Engineer: The target is an RNA-binding S4 domain-containing protein from Rhodospirillales: MEALRIDKWLWFARFCKSRSLAQHLLAEGGVILNERPVVKASATVRSGDELIFRQGRAWRRVLVLDLGHRRGPAPEAQGLYRELAAPEAATDPWEWPPALPFPTSDSPPGGTRRKP

The starting binder is an antibody Fv: VH: DVQLQESGPSLVKPSQTLSLTCSVTGDSISSGIWSWIRKFPGNRLEYMGYVDEDGDTAYNPSLKSRISITRDTSKNQYYLDLNSVTTEDTATYYCANDSRDYWGQGTLVTVSA VL: DIVLTQSPATLSVTPGNSVSLSCRASQSIRYALHWYQQKSHESPRLLIKFVNTLESGIPSRFSGSGSGTDFTLSINSVETEDFGMYFCQQDQDDIPTFGGGTKLEIK

Predicted complex (target, then binder):
């Protein structure tokens, strides 16, 4: 199964205006892949993976449907993913990640949500 | 640590193609984005374009019809070709990694008849 | 294209004094603004990324501030090694752009 760097996928899907901004988001701990935080710039995704990430003042939770092959227009970009939950506002930079409809296994103060 | 080194001719005639090589050690060019940047006389910097970990490229629109960036992952090198040069392309050419915390030493290329 | 305008073009300072260098963007770039130093015959050196994050090995006398369209690089107690060119750079969009630079020179 093919893999694409997360920063490139976020750019293709139009969640980030540039790969640099996506890489910054990774580096500051703003991305969770399949309930595990990822910070390495080299981290990748595959179709079927779940991503949780900060976008502006909101958290997004998406299913990766397709890796894509370019940063296309918005309708093409929207085809790369499916929303798994409505965007949820983040009002505290240390509230990581928001408690969504799934039970959290371990979510220490100021930490990222982790899978049990 | 990552090291980058530019190589190529220091003098190119107008209308020819300027071709440069960046040799990278300490990291694989398949791991991220690798850039070409130039500095004109008068200290103006211009980002030229990049090649990424999948071999995809993006170019400064001002250069789009003239620029090509390619790579050879087996040699861990990437390349700049700039077609149809004029004296206005005289500059110091740098290669740099994605975050631009590593730059080559730069190579001065003069375009002159 | 996002245009970055740096001012002043040249700034003369006596070592030991503090200075501020300005960078203004033609449209909001939020926090996607970085600062470089370049001395004669050297490659550019990344000083500060994302407005205010110092690169490893950069002296703490350097600091950055601003957001949106107005950004400042500050140098407290300028040292002789600080003279040279300073550039701002944005990468909010895929192709970065640089400011025209500020030359910091001895008064």
């Amino acid at each position: 199964m093919e893999a694409l760097r997360i920063d490139k996928w976020l750019w293709f899907a139009r969640f980030c205006k540039s790969r640099s901004l996506a890489q910054h988001l990774l580096a500051e701990g703003g991305v969770i892949l399949n309930e595990r935080p990822v910070v390495k710039a080299s981290a990748t995704v595959r179709s079927g993976d779940e991503l949780i990430f900060r976008q502006g003042r909101a958290w997004r939770r998406v299913l990766v449907l397709d890796l894509g092959h370019r940063r296309g227009p918005a309708p093409e970009a929207q085809g790369l993913y499916r929303e798994l939950a409505a965007p949820e506002a983040a009002t505290d930079p240390w509230e990581w990640p928001p408690a969504l409809p799934f039970p959290t296994s371990d979510s220490p103060p100021g930490g990222t949500r982790r899978k049990p | 640590d990552v090291q980058l080194q530019e190589s190529g001719p220091s003098l190119v005639k107008p209308s020819q193609t300027l071709s440069l090589t960046c040799s990278v050690t300490g990291d694989s060019i398949s791991s991220g984005i690798w850039s070409w940047i130039r500095k004109f006389p008068g200290n103006r910097l211009e980002y030229m374009g990049y090649v990424d970990e999948d071999g995809d490229t993006a170019y400064n629109p001002s250069l789009k019809s003239r620029i090509s960036i390619t790579r050879d992952t087996s040699k861990n090198q990437y390349y700049l070709d700039l077609n149809s040069v004029t004296t206005e392309d005289t500059a110091t050419y740098y290669c740099a990694n994605d975050s631009r915390d590593y730059w080559g030493q730069g190579t001065l290329v003069t375009v002159s008849a | 294209d996002i245009v970055l305008t740096q001012s002043p073009a040249t700034l003369s300072v006596t070592p030991g004094n503090s200075v501020s260098l300005s960078c203004r963007a033609s449209q909001s770039i939020r926090y996607a603004l970085h600062w470089y130093q370049q001395k004669s015959h050297e490659s550019p050196r990344l000083l500060i990324k994302f407005v205010n994050t110092l690169e490893s090995g950069i002296p703490s006398r350097f600091s950055g501030s601003g957001s949106g369209t107005d950004f400042t690089l500050s140098i407290n107690s300028v040292e002789t090694e600080d003279f040279g060119m300073y550039f701002c750079q944005q990468d909010q969009d895929d192709i970065p752009t640089f400011g025209g630079g500020t030359k910091l020179e001895i008064k």

Where do they meet?

Analyst: Every structure and effect on binding here comes from computation rather than experiment. H: and L: mark the binder's heavy and light chains, each numbered sequentially; target residues have no prefix.

The site is largely basic. H:Asp52, H:Glu53, H:Asp54 and H:Asp56 in CDR-H2 face Arg5, Lys8 and Arg19. CDR-L3 meets Trp11, Lys17, Ser18 and Ser20, while light-chain aromatics cover Leu21 and His24.

Engineer: Round 1 is H:Ala58Gly, at a CDR-H2 position with no lasting target contact. What happens?

Analyst: Predicted binding is stronger, so this becomes the reference, the best design so far, on which new edits are made and judged. Glycine makes no lasting contact either, so contacts don't explain the gain.

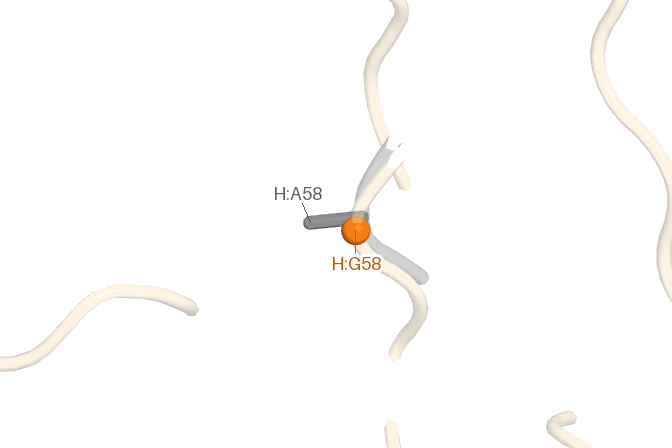
H:Ala58Gly, with the old residue gray and the new one orange; target residues, blue in close-ups, are too distant to appear. Here and below, any dashes link polar atoms that lie close in one sampled model; the text counts only contacts that most of the models share.

Engineer: Round 2 is H:Ile33Phe/H:Asp52Gln. The isoleucine rests against Arg19, and the aspartate forms salt bridges with Lys8 and Arg19.

Analyst: The pair is computed to be very unfavorable, and no reliable binding arrangement emerges. Lost charge or crowding by the ring could be responsible.

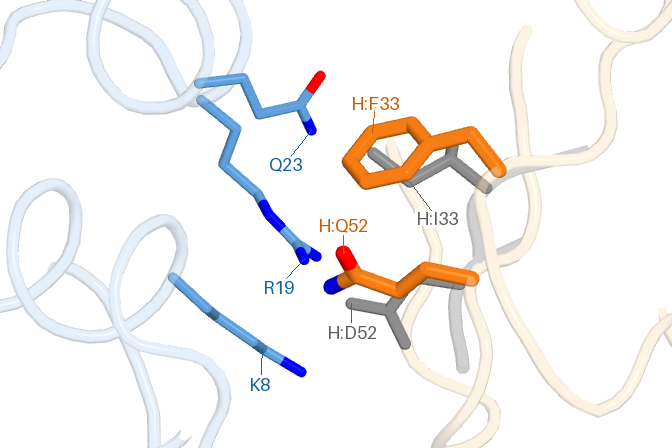
H:Ile33Phe/H:Asp52Gln overlaid on the earlier pose, with target Lys8, Arg19 and Gln23.

Engineer: Round 3 is H:Glu53Tyr/L:Gln92Met. The glutamate pairs with Arg5 and Arg19, though it sits near the like-charged Asp7. The glutamine touches Lys17 and has a backbone hydrogen bond with Ser18.

Analyst: Predicted binding is far weaker. The binder can't be placed with confidence; lost salt bridges are a plausible cause, but this round doesn't separate the edits.

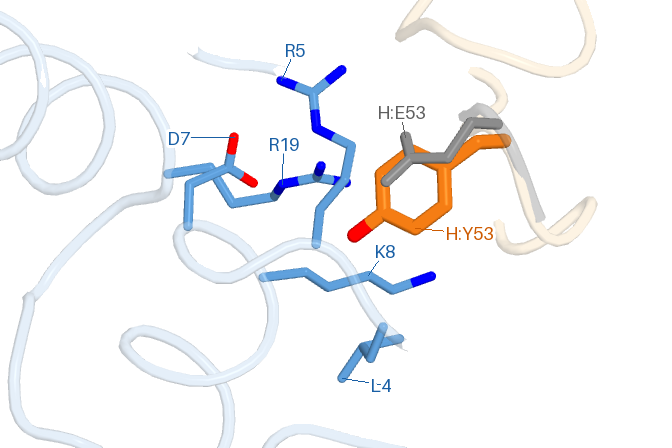
H:Glu53Tyr overlaid on the earlier pose, near target Arg5, Asp7 and Arg19.

Engineer: Round 4 is L:Gln92Met/L:Asp93Gly, changing that same glutamine and an aspartate that only grazes Lys17 and Ser18.

Analyst: This is predicted to bind much more weakly, with no dependable pose. Removing an acid near Lys17 or loosening the loop with glycine might contribute.

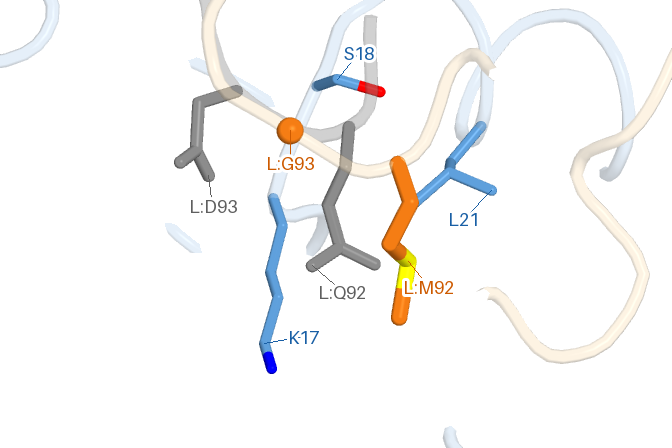
L:Gln92Met/L:Asp93Gly, with target Lys17, Ser18 and Leu21.

Engineer: What about round 5, H:Tyr50Thr/L:Asp94His? The tyrosine brushes Trp11, and the aspartate lies against it.

Analyst: Predicted binding is much weaker. Neither replacement keeps a steady contact, and H:Ser31 and H:Ile33 lose their hold on Arg5 and Arg19, respectively. The original residues around Trp11 may help seat the heavy chain.

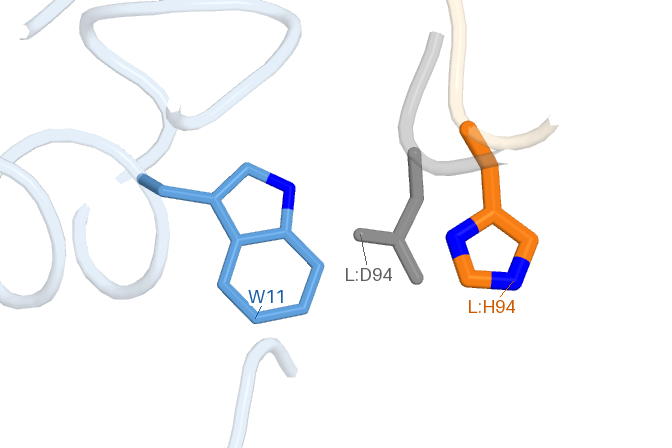
L:Asp94His, with target Trp11.

Engineer: Round 6 is L:Tyr31Lys. This CDR-L1 ring covers Leu21 and His24.

Analyst: It is computed to be highly unfavorable. Lysine finds no stable partner, and the binder shifts. A flexible, charged side chain probably can't replace a broad ring on this patch.

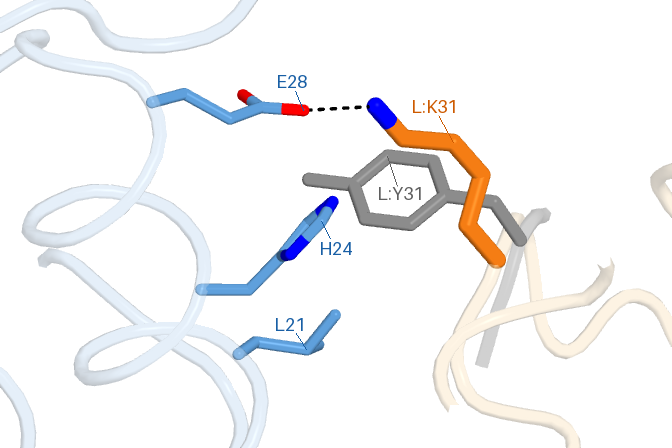
L:Tyr31Lys, with target Leu21, His24 and Glu28.

Engineer: Round 7 takes H:Glu53Tyr alone, replacing the partner of Arg5 and Arg19.

Analyst: Predicted binding is far weaker, and the placement is uncertain. This edit is therefore enough for a large loss without the methionine of round 3, likely because tyrosine lacks the charge that attracts arginine.

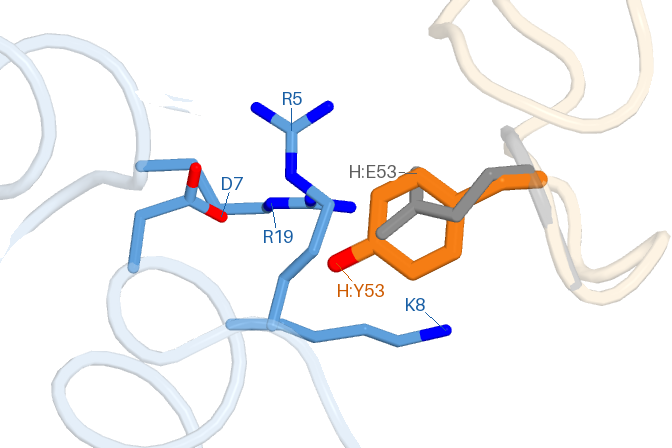
H:Glu53Tyr superposed on the earlier pose, with target Arg5, Asp7, Lys8 and Arg19.

Engineer: And round 8, H:Glu53Val, with a smaller residue facing those arginines?

Analyst: It too is predicted to bind far more weakly, without a trustworthy pose. Large and small neutral residues both fail, which suggests that the charge matters more than any repulsion from Asp7.

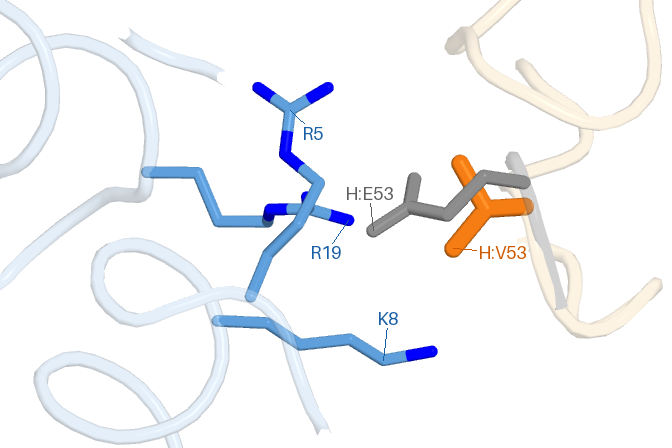
H:Glu53Val superposed on the earlier pose, with target Arg5, Lys8 and Arg19.

Engineer: Round 9 is H:Tyr50Gln/H:Asp56Ile. The tyrosine skims Trp11, and the aspartate forms a salt bridge with Lys8.

Analyst: The combination is computed to be very unfavorable, so the round 1 design remains the reference. No contacts can be read reliably. Both variants lacking H:Tyr50 fare badly, hinting at a structural role, but neither isolates it.

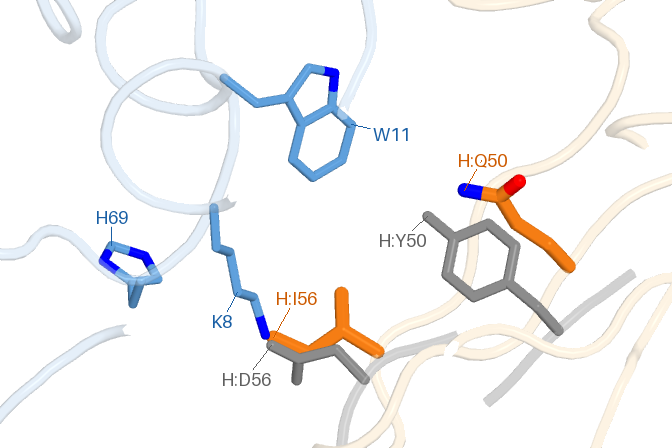
H:Tyr50Gln/H:Asp56Ile, with target Lys8, Trp11 and His69.

Engineer: Round 10 is H:Ser99Asp/L:Asp91Arg. The CDR-H3 serine has no regular partner. The aspartate touches and hydrogen-bonds to Ser20, and has a backbone hydrogen bond with Ser18.

Analyst: This is predicted to bind more tightly, and both edits enter the reference. L:Arg91 keeps the same contacts despite the reversed charge, while H:Asp99 just reaches Arg5 and Gln23. An extra acid near Arg5 may help, though neither edit can take sole credit.

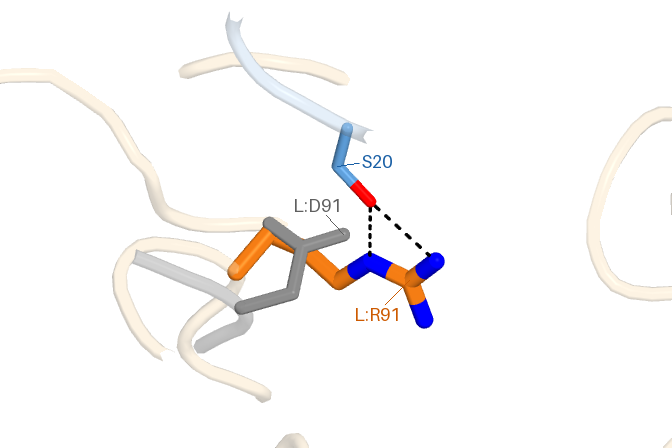
L:Asp91Arg beside target Ser20, with the old binder overlaid on the new pose.

Engineer: Round 11 is H:Asp98Asn/L:Gln92Asp. H:Asp98 initially hydrogen-bonds to Gln23 but has no steady contact in the current reference. The glutamine still meets Lys17 and Ser18.

Analyst: The pair is computed to be favorable and becomes the reference. L:Asp92 gives up the Ser18 bond but forms a salt bridge with Lys17, as L:Asp93 now does, and L:Phe50 gains contact with Ser20. H:Asn98 stays unengaged. Charge pairing at Lys17 is the likeliest explanation, although the edits aren't tested separately.

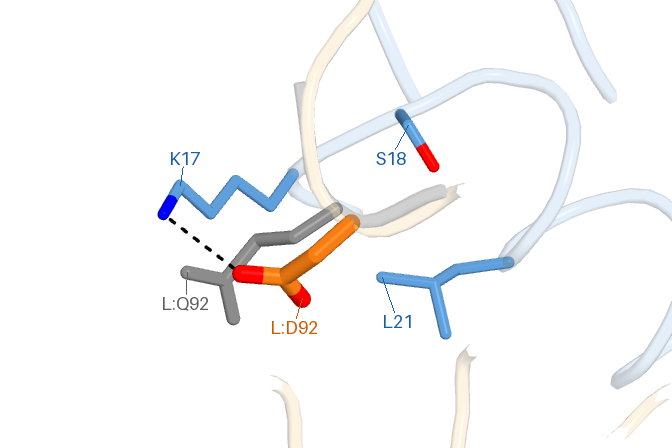
L:Gln92Asp, with target Lys17, Ser18 and Leu21.

Engineer: Round 12 is H:Asp56Gly, at one of the acids paired with Lys8.

Analyst: Predicted binding is essentially unchanged, and the reference stays. Glycine loses the contact, so that bridge seems dispensable, perhaps because H:Asp52 and H:Asp54 also serve Lys8.

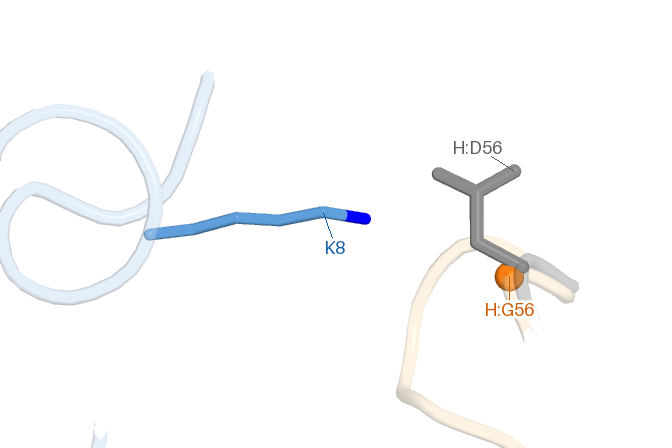
H:Asp56Gly, with target Lys8.

Engineer: Round 13 is H:Asp56Ser/L:Asp93Phe. These acids pair with Lys8 and Lys17, respectively.

Analyst: Predicted binding is much weaker. Serine hydrogen-bonds to Lys8, and phenylalanine leans on Lys17 without balancing its charge. Since H:Asp56 can give way to glycine, suspicion falls on the light-chain edit.

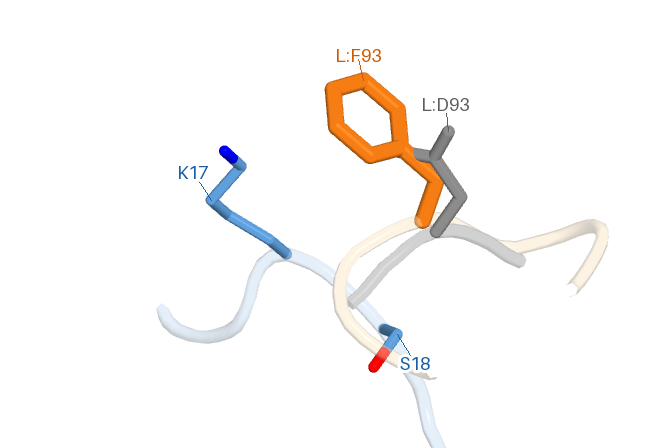
L:Asp93Phe, with target Lys17 and Ser18.

Engineer: Round 14 is L:Arg30Ile/L:Arg91Leu. The first arginine lightly touches Lys17 and Leu21; the second holds Ser18 and Ser20.

Analyst: It is predicted to bind more weakly. Isoleucine settles against Lys17 and Leu21, but leucine drops the Ser20 hydrogen bond while keeping the other contacts. L:Asp92 also lets go of Lys17, and L:Phe50 of Ser20. The added nonpolar contact apparently doesn't repay those losses.

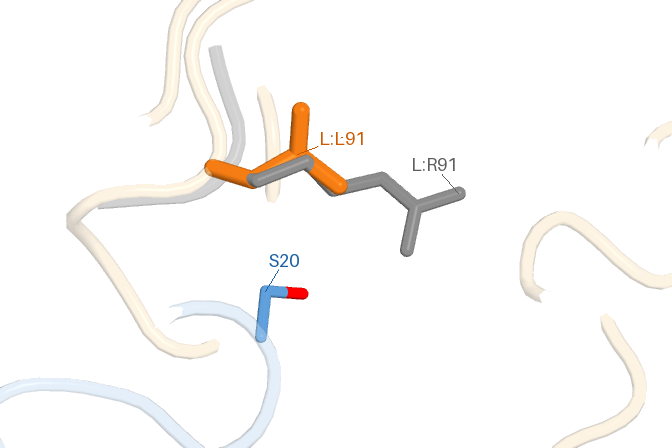
L:Arg91Leu, with target Ser20.

Engineer: Round 15 is H:Asp52Ser/L:Asn52Asp. The aspartate bridges Lys8 and Arg19, while the CDR-L2 asparagine has no persistent contact.

Analyst: This is computed to be strongly unfavorable, leaving the pose unresolved. As in round 2, losing H:Asp52 is a likely cause, but again it comes with another edit.

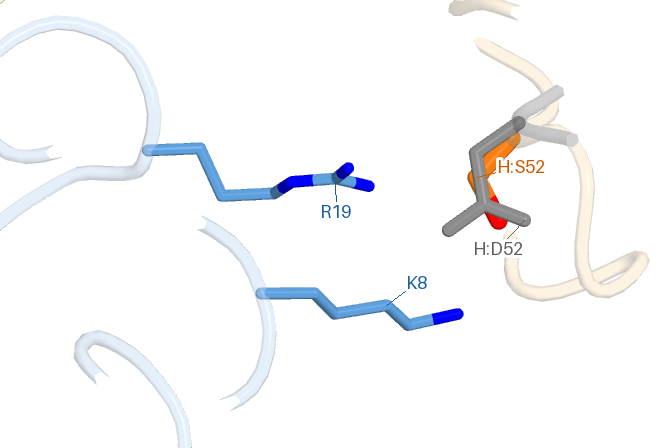
H:Asp52Ser overlaid on the earlier pose, with target Lys8 and Arg19.

Engineer: Round 16 is H:Asp54Trp/L:Asp93Ser, replacing salt-bridge partners of Lys8 and Lys17.

Analyst: Predicted binding is weaker. Tryptophan lies against Leu4, serine hardly reaches Lys17 and Ser18, and L:Asp92 loses its close packing with Lys17. The new hydrophobic contact probably can't offset the missing charge pairs.

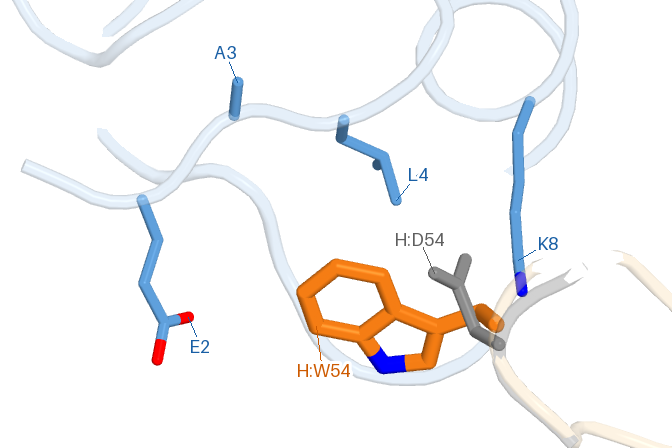
H:Asp54Trp, with target Glu2, Ala3, Leu4 and Lys8.

Engineer: Which design comes out best overall?

Analyst: The round 11 reference, carrying H:Ala58Gly/H:Asp98Asn/H:Ser99Asp/L:Asp91Arg/L:Gln92Asp. It is predicted to bind far more tightly than the start, with a confidently modelled interface in which H:Asp99 hydrogen-bonds to Gln23.

Its sequence is: VH: DVQLQESGPSLVKPSQTLSLTCSVTGDSISSGIWSWIRKFPGNRLEYMGYVDEDGDTGYNPSLKSRISITRDTSKNQYYLDLNSVTTEDTATYYCANNDRDYWGQGTLVTVSA VL: DIVLTQSPATLSVTPGNSVSLSCRASQSIRYALHWYQQKSHESPRLLIKFVNTLESGIPSRFSGSGSGTDFTLSINSVETEDFGMYFCQQRDDDIPTFGGGTKLEIK

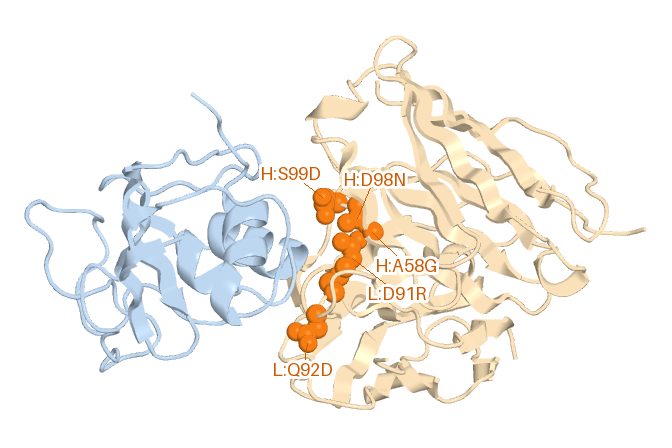
The final complex, with the target pale blue, the binder pale orange and side chains that differ from the start as orange spheres.

Engineer: What does this target want from a binder?

Analyst: The predictions favor acids facing its basic residues: H:Glu53 at Arg5 and Arg19 most clearly, and probably H:Asp52 at Lys8 and Arg19, H:Asp54 at Lys8, and L:Asp92 and L:Asp93 at Lys17. H:Asp56 appears optional.

They also favor the ring of L:Tyr31 over Leu21 and His24. With less certainty, they support a hydrogen-bonding side chain such as L:Arg91 at Ser20, and keeping H:Tyr50 and L:Asp94 beside Trp11. They argue against replacing the L:Tyr31 ring with lysine, or trading the key acids for neutral side chains, even ones that add packing.